User: The target is the transcriptional regulator MraZ from Coriobacteriia: MAEDVNKVVDLNGLYRHKVDAKGRMSLPASFRKVLSTDLVVTRHPDDECLYVFEPDGFNAWVAGVFEDAFGKFDSSNDLHVRLRRKLKSRAVDVSIDAAGRIMLSADQRAAAGIGKDVVVVGNTGYFEVWDAKRYDEQDDEVDLGLLFKKS

The starting minibinder is: SNLEKVEASRAEMEKMIREAVEETIGALRKSEEGPEAWTMEELVMVIENAVQDALVEIGGHSEEVNKAVRKQVEAHKKLIKKIIKEELAK

Modelled complex:
């Protein structure tokens, strides 16, 4: 790669998949082409969905949350230490298996309300896994025109 | 229309399924576990998702296209099982 900076993985598209009885879910082939085999699954802060990161992307996301909220992580601040512990305790390391699937833990599926039908949707630096019904309800509430209107 | 772009004949579906099955079984044969570690239901689900994704790449990622593609692929589940069995027998 010609660039020396850390690259954030860039994932586009929306795919509808099923989760099997053991909690495994196939990744879209286009995502598998750019992702490492080892991934981190964590809960959306409001438990609307699950986030899936590469390990370095997860660490960057955690750091960014502290930067946005506090300016920086402060290891001498007990609240910061406890918050980081909580974020990390919600994360589960997973690997993509030979058939291109990852495991979603029962606890994470329960927290995010994920049934057998899911939406897998790309984002910058990670992808999201949503219960399909929940995704469809919230997607109808958002209008892209808000980004492109002139005031 | 994007819905028209993702309508596939039986022959087109068969080609996509064969490509997905060959790729998946080929990868499993290179793995430590081999394809015998996987149930037919697990293999079918992997192939269904792969074919759905290929069609969505053609027709776009709208909810309408995704729904139509999923329905079309589900209608070919017997063909998917047949092709998986053929590939496993090689």
């Amino acid at each position: 790669m010609a660039e020396d900076v850390n690259k954030v993985v860039d994932l586009n598209g929306l795919y509808r998949h099923k989760v099997d009885a053991k909690g495994r879910m196939s990744l879209p082939a286009s995502f598998r082409k750019v992702l490492s085999t080892d991934l981190v699954v964590t809960r959306h802060p409001d438990d609307e969905c699950l986030y899936v990161f590469e390990p370095d992307g997860f660490n960057a996301w955690v750091a960014g949350v502290f930067e946005d909220a506090f300016g920086k992580f402060d290891s001498s601040n007990d609240l910061h230490v406890r918050l980081r512990r909580k974020l990390k305790s919600r994360a589960v390391d997973v690997s993509i298996d030979a058939a291109g699937r990852i495991m979603l833990s029962a606890d994470q599926r329960a927290a995010a309300g994920i049934g057998k039908d899911v939406v897998v949707v790309g984002n910058t630096g990670y992808f999201e896994v949503w219960d399909a019904k929940r995704y469809d309800e919230q997607d109808d509430e958002v209008d892209l025109g808000l980004l492109f209107k002139k005031s | 229309s994007n819905l028209e772009k993702v309508e596939a004949s039986r022959a087109e579906m068969e080609k996509m399924i064969r490509e997905a099955v060959e790729e998946t079984i080929g990868a499993l044969r290179k793995s430590e576990e081999g394809p015998e570690a996987w149930t037919m239901e697990e293999l079918v689900m992997v192939i269904e998702n792969a074919v759905q994704d290929a069609l969505v790449e053609i027709g776009g990622h709208s909810e309408e296209v995704n729904k139509a593609v999923r329905k079309q692929v589900e209608a070919h589940k017997k063909l998917i099982k047949k092709i998986i069995k053929e590939e496993l027998a090689k």

All structures and binding effects here are computed and still await experimental testing.

What happens with L to R at position 28 and Q to R at position 52?

Advisor: Binder L28 rests against target A98 and A99, while binder Q52 hydrogen-bonds to the target's R16 backbone. The predicted effect is neutral, so the starting design remains the running best. The new R52 keeps that bond and leans on target R16, but R28 only grazes target A98. A gain and a loss may cancel.

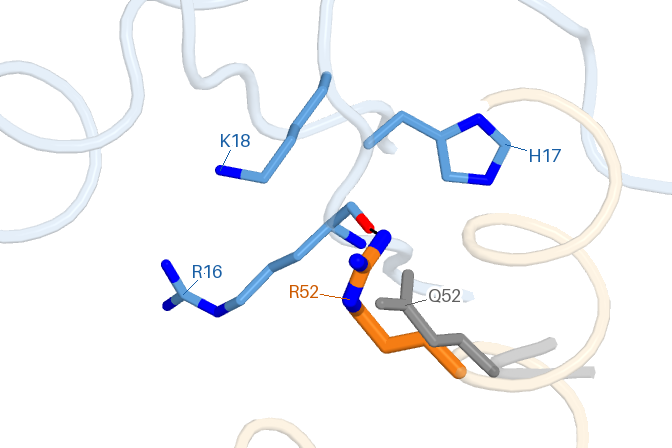
Q to R at position 52 near target R16, H17 and K18, with the old side chain gray, the new orange and target residues blue. Each close-up shows one of several predicted models, with close polar atoms joined by dashes; the text goes by what most predictions agree on, which may be fewer bonds.

User: What about E to Q at position 42 and E to I at position 57?

Advisor: Binder E42 forms a salt bridge with target R24, close to the like-charged D20, and binder E57 touches and hydrogen-bonds to target Y15. The predicted effect is negative. No reliable binding pose emerges, so contacts cannot explain it, though either carboxylate may matter.

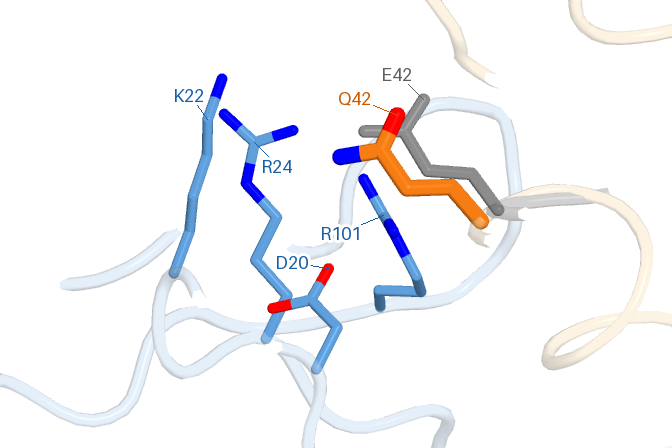
E to Q at position 42, near target D20, K22, R24 and R101.

User: And E to W at position 63 with N to Q at position 66?

Advisor: Binder E63 lies near the target's acidic D136 and D140, and binder N66 touches target R16. This pair is neutral in its predicted effect and is not kept. Both new side chains meet target R16, and Q66 hydrogen-bonds to the target's L14 backbone, without evident benefit.

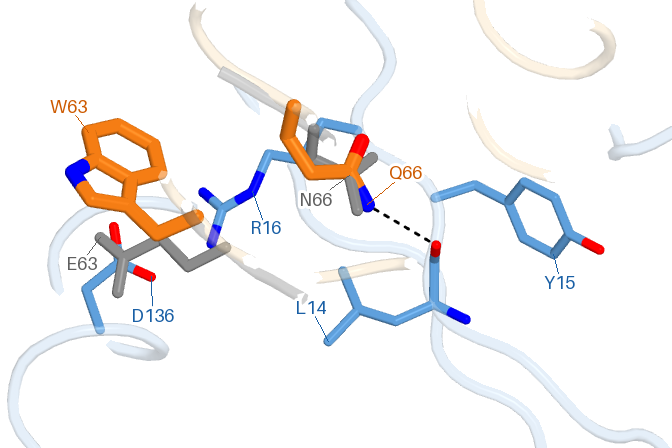
E to W at position 63 and N to Q at position 66, near target L14, R16 and D136.

User: How about W to F at position 38 and N to M at position 49?

Advisor: W38, in a binder loop, contacts target D97, A99 and R101. N49, on the binder's third helix, touches target H17 and hydrogen-bonds to S26. The predicted effect is strongly positive, making this mutant the running best.

F38 retains target A99 and R101, and M49 lies against target H17. Binder E57 gains a hydrogen bond to target S30, while binder E42 loses its bridge to target R24. Flexible, nonpolar methionine may suit the histidine ring, or phenylalanine may fit more easily, but neither edit is isolated.

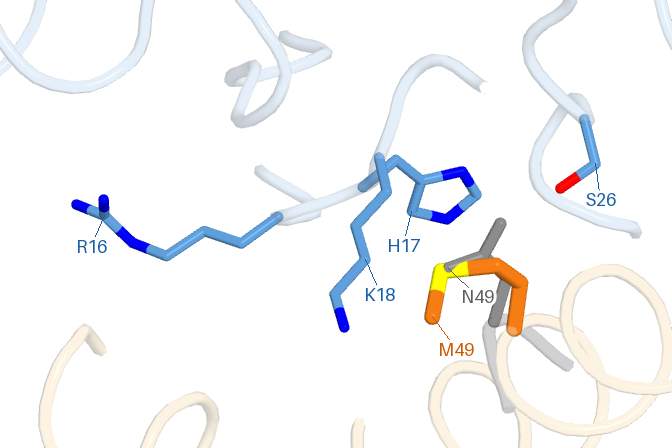
N to M at position 49, near target H17 and S26.

User: What follows from F to W at position 38 and D to K at position 53?

Advisor: Binder F38 touches target A99 and R101. Binder D53 sits against target Y15, H17 and P28, hydrogen-bonding to H17. The predicted effect is strongly negative, with no dependable pose. Since the starting design accommodates W38, the charge reversal is the likelier cause.

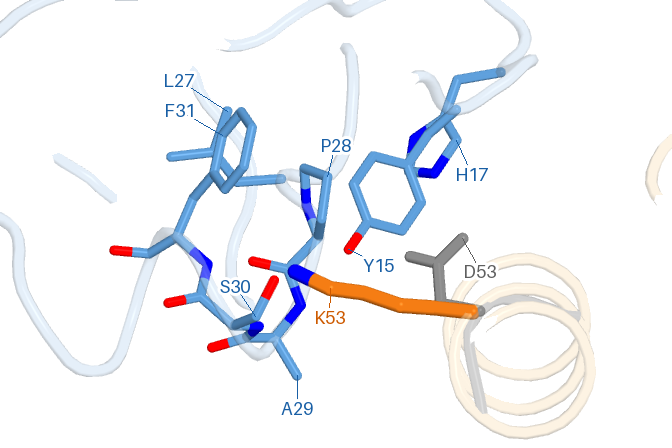
D to K at position 53, overlaid on the earlier pose near target Y15, H17 and P28.

User: What about E to N at position 42 and D to E at position 53?

Advisor: Binder E42 neighbors target D20, and binder D53 bonds to target H17. Here the predicted effect is strongly negative, and the binder's placement is uncertain. Glutamate preserves the charge, so length may matter at 53, although losing the acid at 42 could contribute.

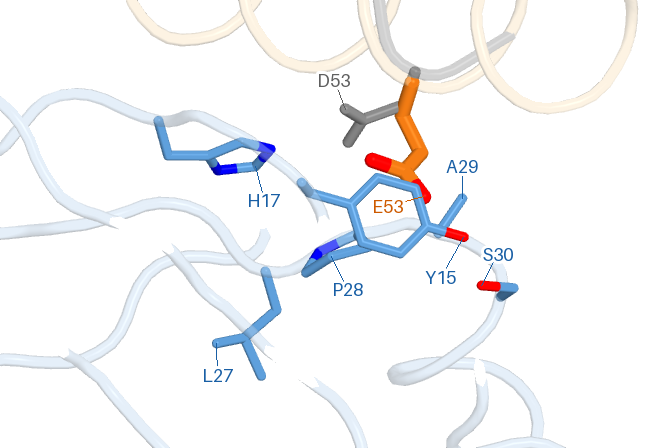
D to E at position 53, overlaid on the earlier pose near target Y15 and H17.

User: And D to Y at position 53 with R to Q at position 70?

Advisor: Binder D53 bonds to target H17, while binder R70 pairs with target D117, near K18. The pair has a strongly negative predicted effect. Y53 keeps the hydrogen bond and reaches target S26 and L27, but Q70 has no stable partner, and binder E57 loses its bond to target S30. Those polar losses may outweigh the added packing.

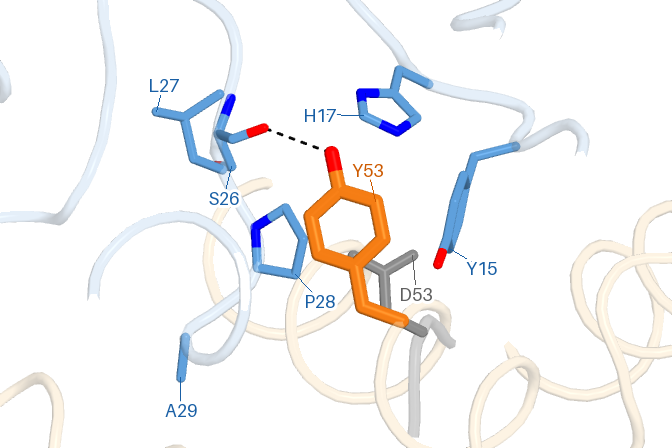
D to Y at position 53, near target H17, S26 and L27.

User: How do Q to R at position 52 and D to E at position 53 fare?

Advisor: The original residues hydrogen-bond to the target's R16 backbone and to H17, respectively. The predicted effect is strongly negative, without a trustworthy pose. Binder R52 is tolerated in the first mutant, so suspicion falls on the longer acid at 53.

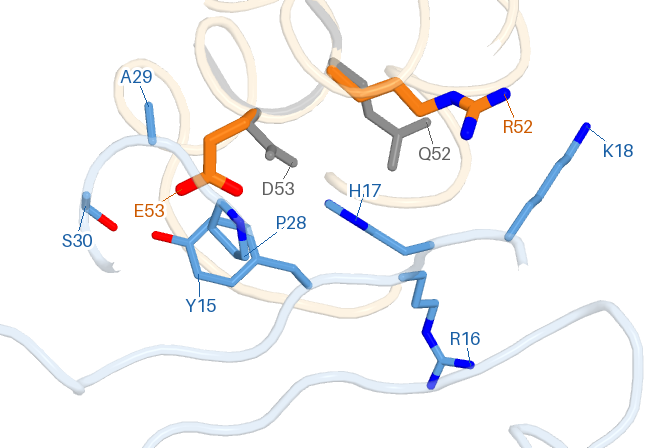
Q to R at position 52 and D to E at position 53, overlaid on the earlier pose near target R16 and H17.

User: What about L to W at position 28 and E to Y at position 42?

Advisor: Binder L28 touches target A98 and A99, and binder E42 lies near target D20. A strongly negative effect is predicted. There is no reliable pose to interpret, but two large rings might crowd the interface.

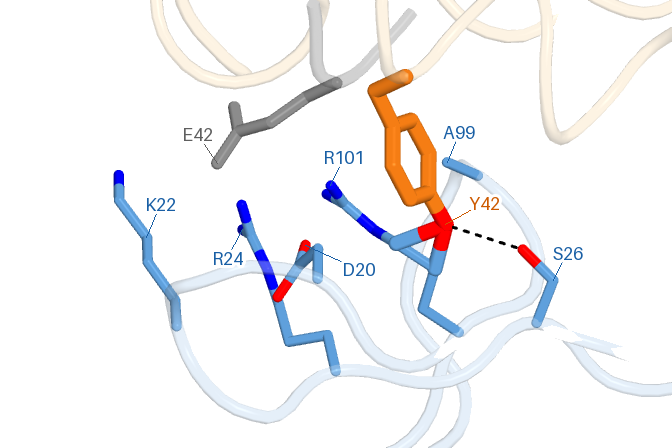
E to Y at position 42, near target D20, R24 and R101.

User: And A to F at position 27 with D to V at position 53?

Advisor: Binder A27 just brushes target A98, and binder D53 bonds to target H17. The predicted effect is strongly negative, with the pose unresolved. Valine's side chain cannot hydrogen-bond, though the added bulk at 27 may also hurt.

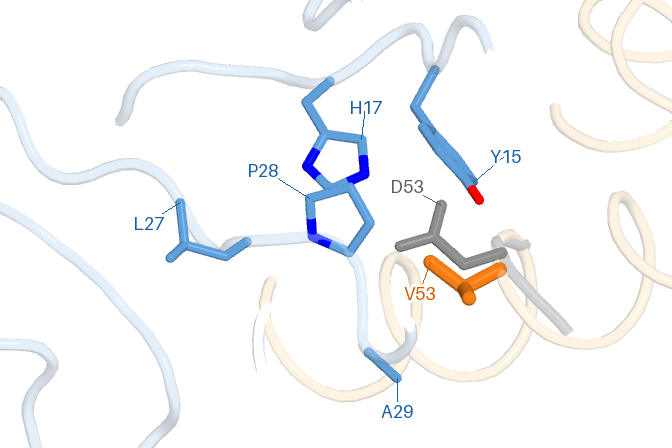
D to V at position 53, overlaid on the earlier pose near target Y15 and H17.

User: What comes of E to R at position 7 and M to L at position 45?

Advisor: Binder E7 has no lasting target contact, and binder M45 rests on target K18 and D20. The predicted effect is positive, and both edits join the running best. R7 also lacks a steady partner, and L45 touches the same residues, so the contacts leave this gain unexplained.

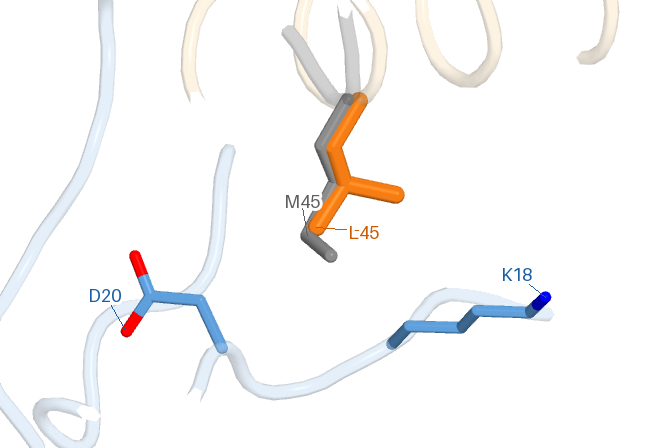
M to L at position 45, near target K18 and D20.

User: How about V to Y at position 46 and E to D at position 63?

Advisor: Binder V46 meets target R101, and binder E63 sits near target D136. This mutant's predicted effect is strongly negative, and it cannot be placed with confidence. Position 63 tolerates tryptophan earlier, suggesting that tyrosine is too large for 46.

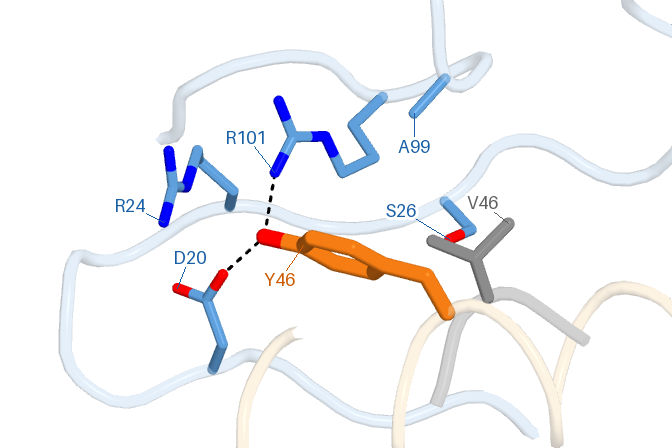
V to Y at position 46, near target R24, A99 and R101.

User: And Q to W at position 52 with E to W at position 57?

Advisor: Binder Q52 bonds to the target's R16 backbone, and binder E57 to target Y15 and S30. The predicted effect is strongly negative. W52 touches target Y15, W57 finds no stable contact, and binder D53 loses its bond to target H17. New packing probably cannot replace so much hydrogen bonding.

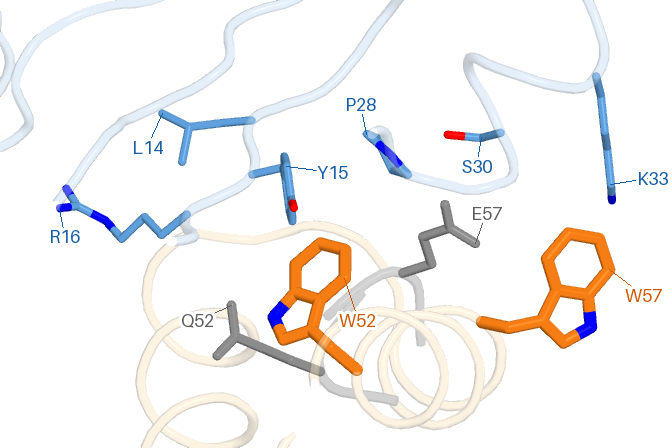
Q to W at position 52 and E to W at position 57, near target Y15, R16 and S30.

User: What about L to Q at position 45 and M to F at position 49?

Advisor: Binder L45 contacts target K18 and D20, and binder M49 contacts target H17. The predicted effect comes out negative. Q45 bonds to the target's K18 backbone, and F49 spreads onto target S26, L27 and P28. However, binder E42 loses a salt bridge to target R101, and binder Q52 its backbone bond, perhaps because the helix shifts.

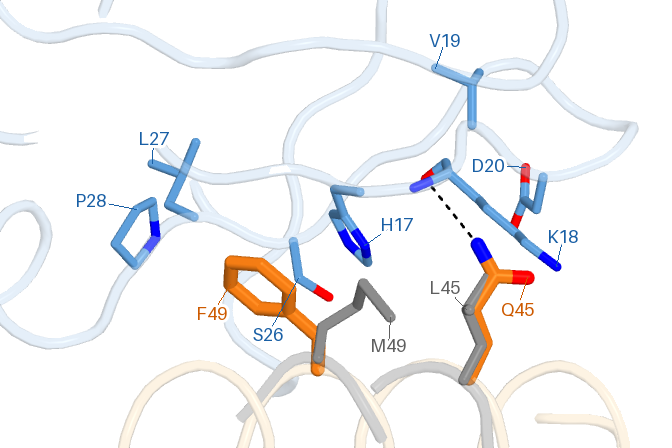
L to Q at position 45 and M to F at position 49, near target H17, K18 and S26.

User: And L to I at position 28 with N to Q at position 66?

Advisor: Binder L28 touches target A98 and A99, and binder N66 touches target R16. With a positive predicted effect, this becomes the running best. I28 keeps target A98, and Q66 hydrogen-bonds to the target's L14 backbone. Glutamine's longer reach may help, but the same bond appears in an earlier neutral mutant, so credit is uncertain.

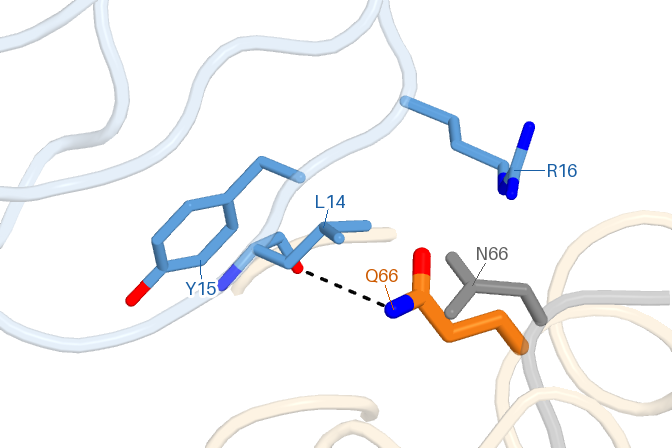
N to Q at position 66, near target L14, Y15 and R16.

User: Which design is best overall, and what does this target want?

Advisor: The best carries R7, I28, F38, L45, M49 and Q66, with a strongly positive predicted effect relative to the start: SNLEKVRASRAEMEKMIREAVEETIGAIRKSEEGPEAFTMEELVLVIEMAVQDALVEIGGHSEEVQKAVRKQVEAHKKLIKKIIKEELAK

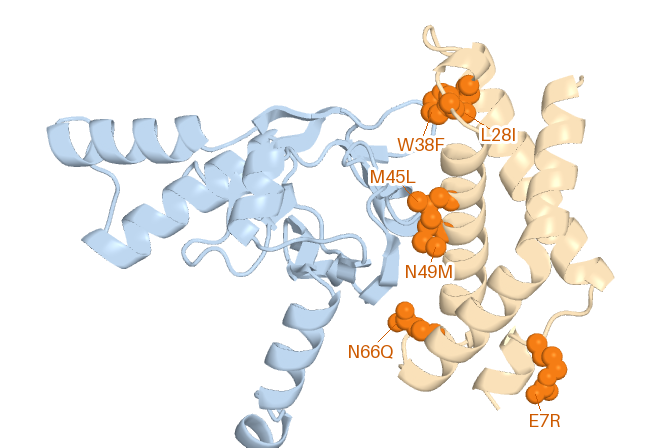
The final complex, with the target pale blue, the binder pale orange and side chains differing from the start as orange spheres.

The predictions favor polar side chains along the target strand from L14 to H17. Binder Q52, H61 and Q66 bond to its backbone, while the binder's acids D53 and E57 bond to target H17 and to Y15 and S30, respectively. Aspartate at 53 has the most support, since every replacement fares much worse, though always alongside another edit.

They also favor moderately sized nonpolar side chains: binder I28 on target A98, F38 and V46 on target R101, L45 on target K18 and D20, and M49 on target H17. An acid appears preferred at binder position 42, where it bridges target K22 and R101. As far as paired edits can show, the predictions argue against replacing the acids at 42, 53 and 57, or putting bulky aromatic rings into the binder's third helix, even when they add contacts.